User: How does a small helical protein grip a surface where acidic side chains crowd around exposed hydrophobic ones? Covering the greasy groups is favorable, but stripping water from the nearby charges is costly. My target is a carrier domain-containing protein from Saccharothrix, and my binder is a 94-residue minibinder.

Target sequence: MSSAKAVVGSILTGEFRIRPEDMKPGATLADLNIDSLTVVELIEAVGQELGVRISEHEVTQWHTIPDLVATVEAKLAQRSAEPGR

Starting binder: SEEELEKIYEYARNLLKSVVIMVIAEDEEDFDGKKMLEHFREIREYGKENVSEKQRKKVRDYMNKVYEEMKKNKGKDFDFEKEMEKFRKEMLKN

Modelled complex:
């Protein structure tokens, strides 16, 4: 299973064309020129890839990439703990 | 030119629709994130084909401000056509 970190990184470098060398742990999404509207695009793309719903109240442009990954990991853990089968 | 302005306005209108949906639909349990993502991708494609990079940045900066303002009151008293008129006036001012 792909990790949340790997999926987030792939979407950032692929669809959003963020250079891997700019993706430092301390950099906020805003530091990467990701504005509030782009955050919504990003979390929707990530959510669709991983089958979880991420709200714009949970991730903002002032968060770092590790913050985003942690949010995604929490959503995946919730989904796995409550399978609807 | 008039043709360029009409394309900018179409791009802006579609972005503003996205802003409204994001602000209003967030509170709904059945929010369709897949449809929203498809909408964003269509807007991005339209902008790349029809609107210069410089103008796309201007429109997005404007709509970013609208999005932030609407989040403060969850879109209370928002008027779509009135906001589009404000946008058009701002574009003509510059």
């Amino acid at each position: 299973m792909s990790s949340a970190k790997a999926v987030v990184g792939s979407i950032l470098t692929g669809e959003f064309r963020i250079r891997p060398e700019d993706m430092k742990p301390g950099a906020t999404l805003a530091d990467l020129n990701i504005d509030s509207l782009t955050v919504v695009e990003l979390i929707e793309a990530v959510g669709q890839e991983l089958g979880v719903r991420i709200s714009e109240h949970e991730v903002t442009q002032w968060h770092t990439i590790p913050d985003l990954v942690a949010t995604v990991e929490a959503k995946l853990a919730q989904r796995s703990a409550e399978p609807g089968r | 030119s008039e043709e360029e302005l009409e394309k900018i306005y179409e791009y802006a209108r579609n972005l503003l629709k996205s802003v409204v949906i994001m602000v209003i639909a967030e509170d709904e349990e059945d929010f369709d994130g897949k449809k929203m993502l498809e909408h964003f991708r269509e807007i991005r494609e339209y902008g790349k084909e029809n609107v210069s990079e410089k103008q796309r940045k201007k429109v997005r900066d404007y709509m970013n401000k609208v999005y932030e303002e609407m989040k403060k009151n969850k879109g209370k008293d928002f008027d779509f056509e009135k906001e589009m008129e404000k946008f058009r006036k701002e574009m003509l001012k510059n």

Expert: Each substitution has to be judged by both charge and shape. All structures here are generated by a model, and their effects on binding are computed, not measured. Every trial changes the binder and is compared with the parent, meaning the best design so far.

User: Binder R88, on helix 4, has no lasting contact with the target. Tell me what R88M does to affinity.

Expert: Leaves it about unchanged, by prediction. Methionine doesn't engage the target either, so the charge here seems to matter little. The parent keeps R88.

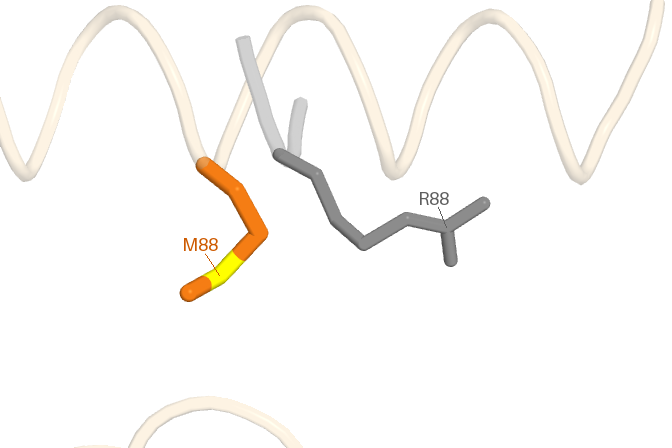
R88M, with the old side chain gray and the new one orange; target residues are blue in close-ups, though none is near enough here. Only one of the repeated predictions is pictured each time, with dashes for its possible hydrogen bonds; the discussion ignores those that don't recur across predictions.

User: M70, on binder helix 3, is also off the interface. So if I introduce M70I, does binding go down?

Expert: No, it is predicted to hold steady. The branched isoleucine appears tolerated but picks up no target contact, and it isn't carried forward.

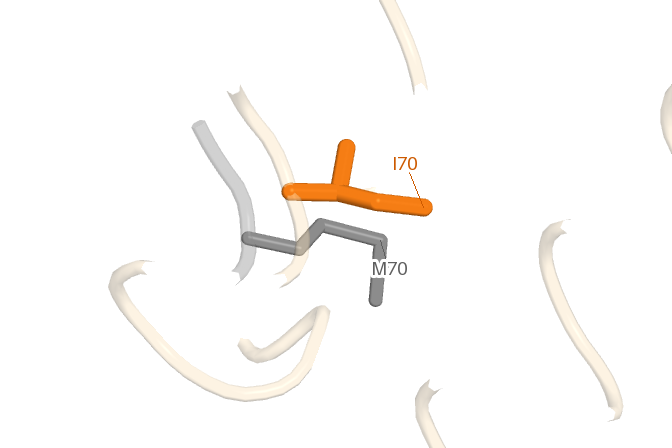
M70I, with no target residue close enough to draw.

User: R41, on binder helix 2, forms a salt bridge with target E15. Does R41F reduce binding?

Expert: Yes, it reduces predicted binding. The variant can't be placed reliably on the target, so its contacts are unknown. Phenylalanine cannot pair with a carboxylate, which is a plausible cause. R41 stays.

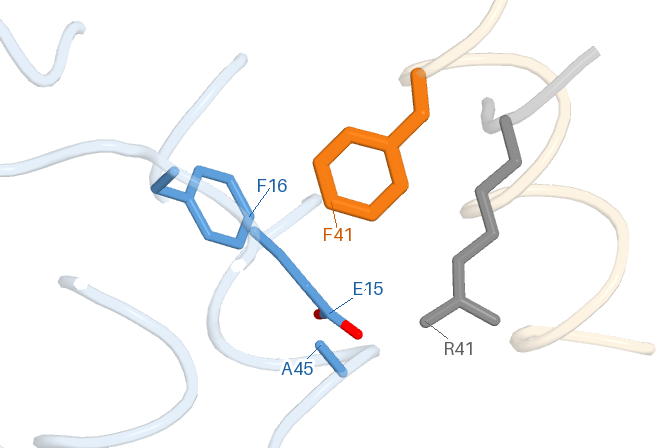
R41F, with target E15, F16 and A45.

User: Binder N64, on helix 3, rests against target D35 and hydrogen-bonds to it and to the backbone of target L37. Tell me what N64T does to affinity.

Expert: Leaves the computed affinity about where it is. Threonine keeps the packing and hydrogen bond with D35 but loses the backbone bond, while binder R44 gains packing against target E15. These changes may offset each other. The parent is unchanged.

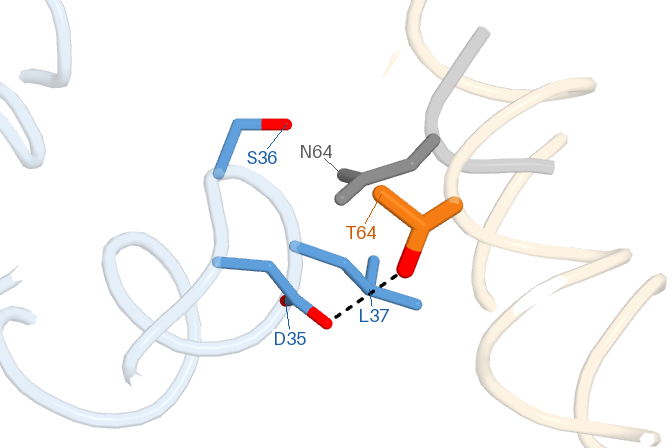
N64T, with target D35, S36 and L37.

User: Back to binder R41 and its salt bridge to target E15. If I introduce R41N, does binding go down?

Expert: Yes, it is predicted to drop, and the binding geometry is uncertain. Asparagine is polar but short and neutral. Since an aromatic ring and an amide both fall short, the position probably needs arginine's charge, its reach, or both. R41 is retained.

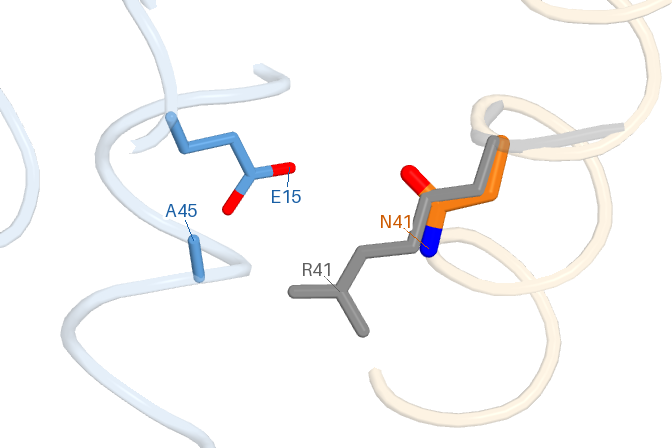
R41N laid onto the parent's pose, with target E15 and A45.

User: K48, on binder helix 2, has no consistent partner on the target. Does K48W reduce binding?

Expert: No, it increases predicted binding. Tryptophan lies against target F16 and R17, although binder E26 loses its packing with target E56. An indole offers a broad face that suits both an aromatic ring and an arginine side chain, so the gain likely comes from extending the interface. The K48W design becomes the parent.

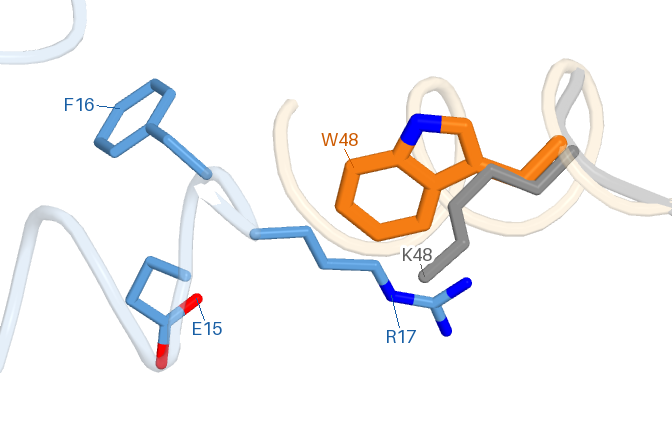
K48W, with the old binder laid onto the new pose beside target E15, F16 and R17.

User: In this parent, binder N64 hydrogen-bonds to target D35, S36 and the L37 backbone, and sits against D35 and L37. Tell me what N64Q does to affinity.

Expert: Raises it, in the prediction. Glutamine hydrogen-bonds to target S36 and nestles against S36 and L37, giving up D35 and the backbone bond. Binder Y67 gains packing with target E56, while binder M22 loses it with target L37. The longer amide may fit the start of this target helix better, offering a reach that threonine lacks. N64Q joins K48W in the parent.

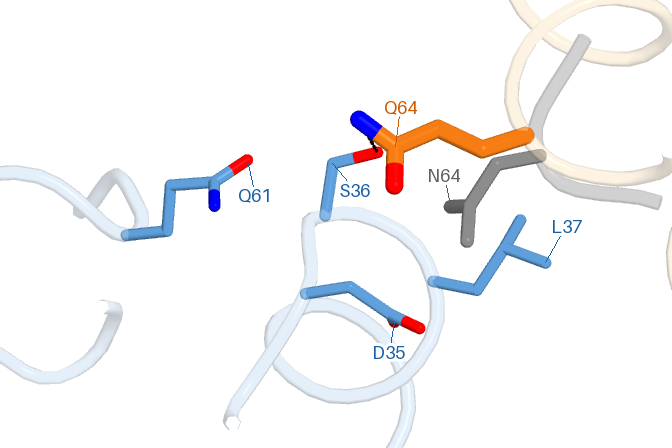
N64Q, with target D35, S36, L37 and Q61.

User: The binder's own L37, on helix 2, touches target E44, A45 and Q48. So if I introduce L37V, does binding go down?

Expert: No, predicted binding goes up by a large margin. Valine touches the same residues, and binder F40 now also reaches target E44. A shorter side chain may let the helices settle together more snugly. The parent is now K48W+N64Q+L37V.

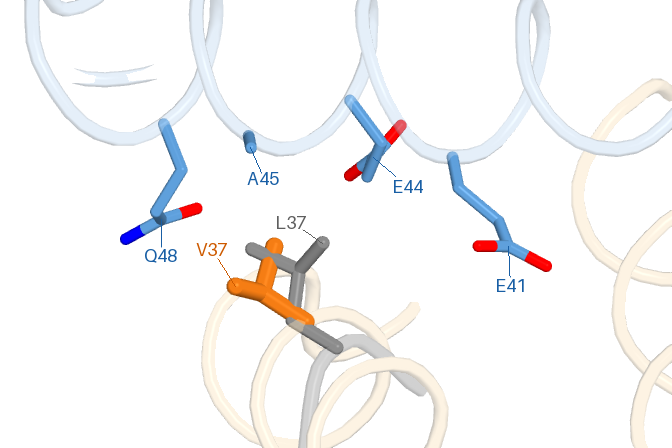
L37V, with target E41, E44, A45 and Q48.

User: F80, on binder helix 4, doesn't engage the target. Does F80Y reduce binding?

Expert: No, modelled binding holds. The added hydroxyl seems to be accommodated but finds no target partner, so the parent keeps F80.

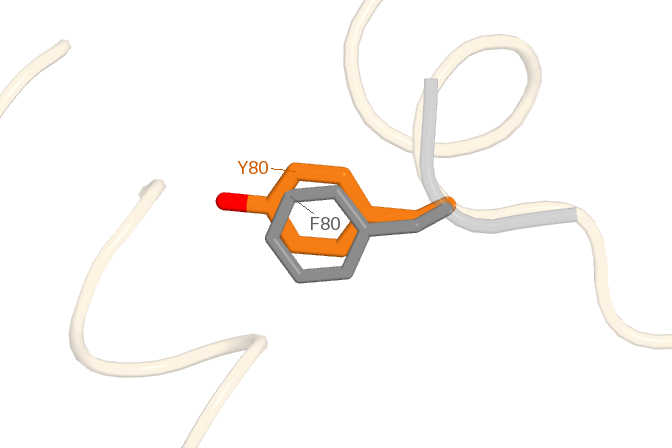
F80Y, with no target residue within drawing distance.

User: M36, on binder helix 2, leans on target E44. Tell me what M36F does to affinity.

Expert: Lowers the predicted affinity sharply. Phenylalanine still touches target E44, but binder F40 no longer does. A rigid ring may crowd a spot where flexible methionine leaves room for its neighbor. M36 stays.

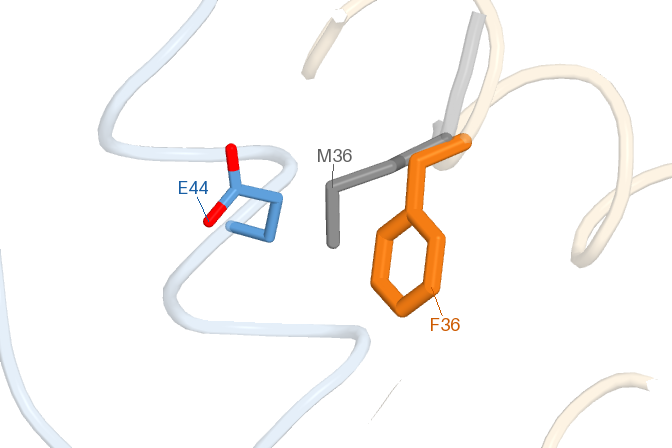
M36F, with target E44.

User: Binder F40, a turn along that helix, lies across target E41 and E44. If I introduce F40M, does binding go down?

Expert: Yes, it is expected to drop steeply. Methionine keeps only target E41. Binder R60 also loses a salt bridge to target D35, and binder Q64 and Y67 lose packing with target L37 and E56, respectively. The ring probably covers the glutamates' hydrocarbon stems and helps seat the wider interface. F40 is kept.

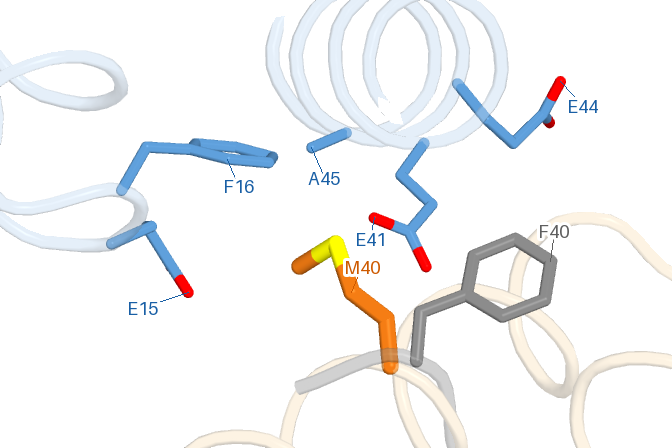
F40M, with target E15, F16, E41, E44 and A45.

User: A25, on binder helix 1, makes no persistent target contact. Does A25S reduce binding?

Expert: Yes, it greatly reduces computed binding. Serine has no target partner either, yet the interface shifts. Binder M22 picks up target E56, and binder F31 picks up target E44 and R53. Meanwhile binder V37 loses target Q48, binder F40 loses target E44, and binder R44 loses its salt bridge to target E41. Serine is more polar and less helix-friendly than alanine, so it may disturb the binder's own packing. A25 remains.

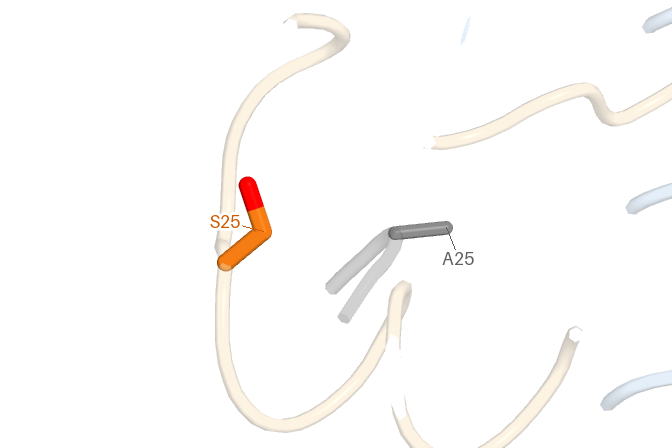
A25S, with the old binder laid onto the new pose and no target residue near enough to show.

User: R56, on binder helix 3, also lacks a regular target partner. Tell me what R56F does to affinity.

Expert: Lowers it a great deal, by prediction. Phenylalanine doesn't engage the target. Binder M22, F31 and M36 gain contact with target E56, E44 and V40, respectively, but binder V37 and F40 come away from target Q48 and E44, and binder R44 loses a hydrogen bond to the target E15 backbone. The effect looks indirect, and the contacts don't reveal its origin. R56 stays.

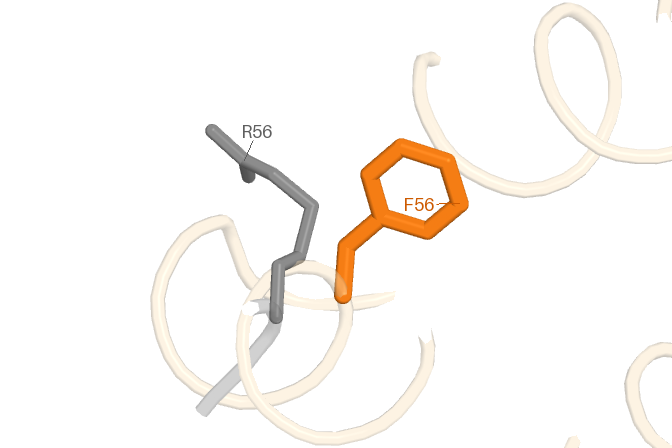
R56F, with no target residue close enough to appear.

User: R60, on binder helix 3, forms salt bridges with target D35 and E41 and hydrogen-bonds to target T38. So if I introduce R60V, does binding go down?

Expert: Yes, predicted binding drops heavily, and no trustworthy bound arrangement emerges. Valine has neither the charge nor the side-chain hydrogen-bond donors for that network, which likely explains the loss. The parent keeps R60.

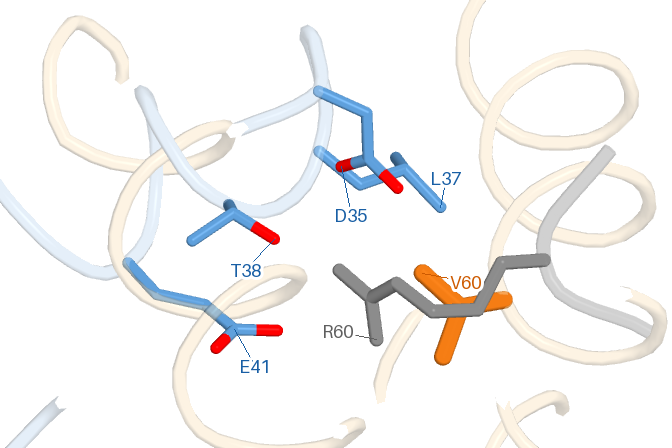
R60V laid onto the parent's pose, with target D35, L37, T38 and E41.

User: D27, on binder helix 1, has no stable contact with the target. Does D27K reduce binding?

Expert: No, binding holds in the model. Lysine finds no partner, which suggests that positive charge alone does little for this acidic site unless it is well placed. D27K isn't adopted.

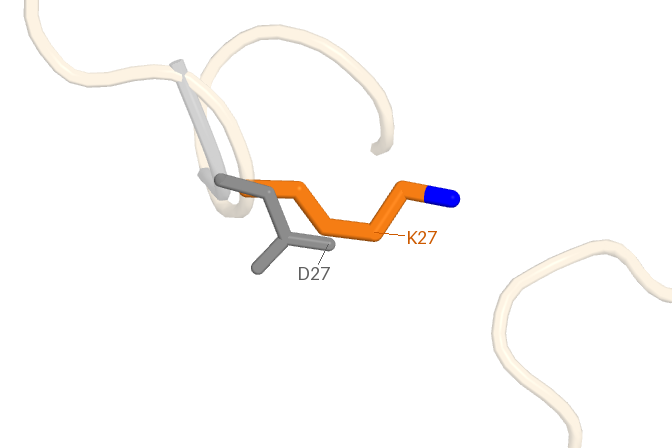
D27K, with no target residue in drawing range.

User: Take binder R60 again, linked to target D35, T38 and E41. Tell me what R60L does to affinity.

Expert: Lowers the expected affinity severely, leaving the pose too uncertain to read. Leucine suits a helix better than valine, so their shared loss points to the missing charged, hydrogen-bonding tip more than to helix stability. R60 remains.

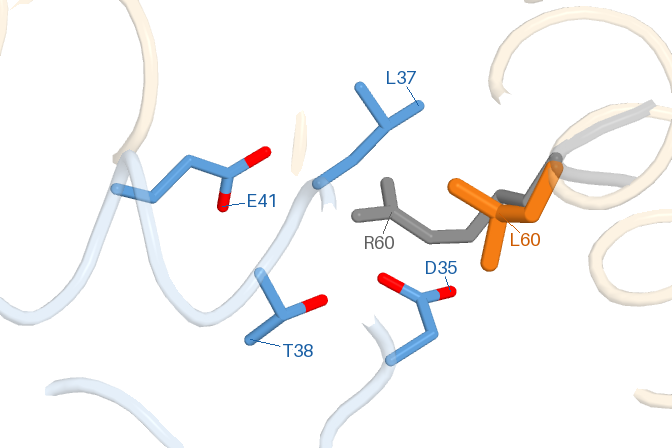
R60L laid onto the parent's pose, with target D35, L37, T38 and E41.

User: Binder W48 rests against target F16 and R17. If I introduce W48D, does binding go down?

Expert: Yes, computed binding falls a long way. Aspartate makes no lasting target contact, and binder M36 and Q64 lose their packing with target E44 and L37, respectively. Both lysine and aspartate fare worse than tryptophan, consistent with a need for its broad surface. Repulsion from target E15 may add to aspartate's cost. W48 is kept.

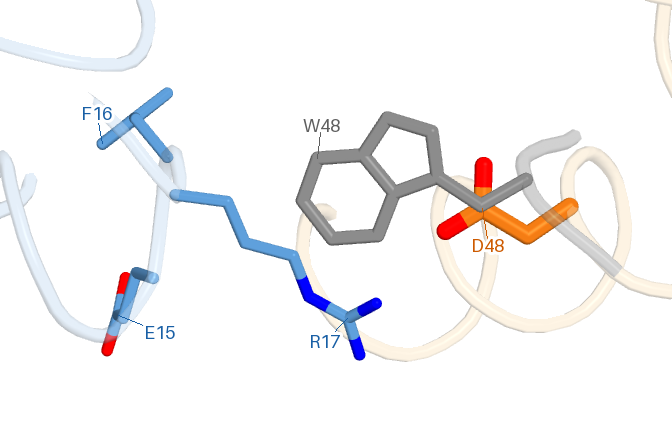
W48D, with target E15, F16 and R17.

User: Which design is best overall?

Expert: K48W+N64Q+L37V, which is predicted to bind far better than the start and has a confidently modelled interface.

Its sequence: SEEELEKIYEYARNLLKSVVIMVIAEDEEDFDGKKMVEHFREIREYGWENVSEKQRKKVRDYMQKVYEEMKKNKGKDFDFEKEMEKFRKEMLKN

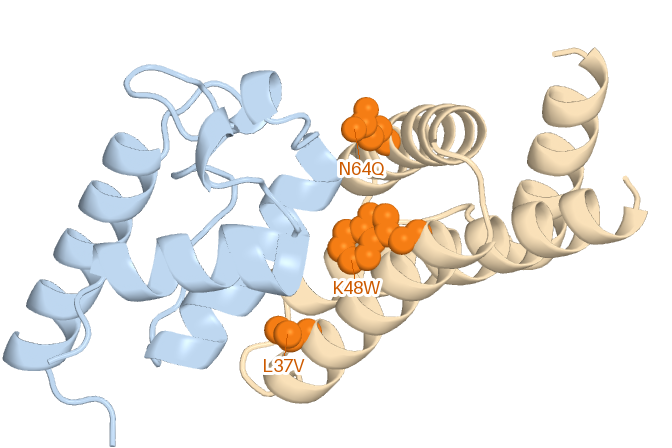
The final complex, with the target pale blue, the binder pale orange and the side chains changed by K48W+N64Q+L37V as orange spheres.

User: What does this target want from a binder?

Expert: The predictions favor well-placed positive charges around closely fitted hydrophobic groups, mostly on binder helices 2 and 3. Long, basic side chains meet the acids: binder R41 pairs with target E15, and binder R60 with target D35 and E41. Binder R44 bridges target E15 and E41, and binder K71 pairs with target E56, though neither is tested by substitution.

For packing, they favor a large aromatic at binder position 48 against target F16 and R17, and phenylalanine at binder 40 across target E41 and E44, flanked by compact valine at 37 and flexible methionine at 36. Glutamine suits binder 64, beside target L37. Binder V19, M22 and Y67, also untested, cover the greasy patch of target L37 and V40.

They argue against neutral replacements at binder 41 or 60, extra bulk at 36 or 37, losing the ring at 40, and an acid at 48. Substitutions away from the interface bring no predicted gain here, and A25S and R56F suggest that a residue can matter to the fit without touching the target.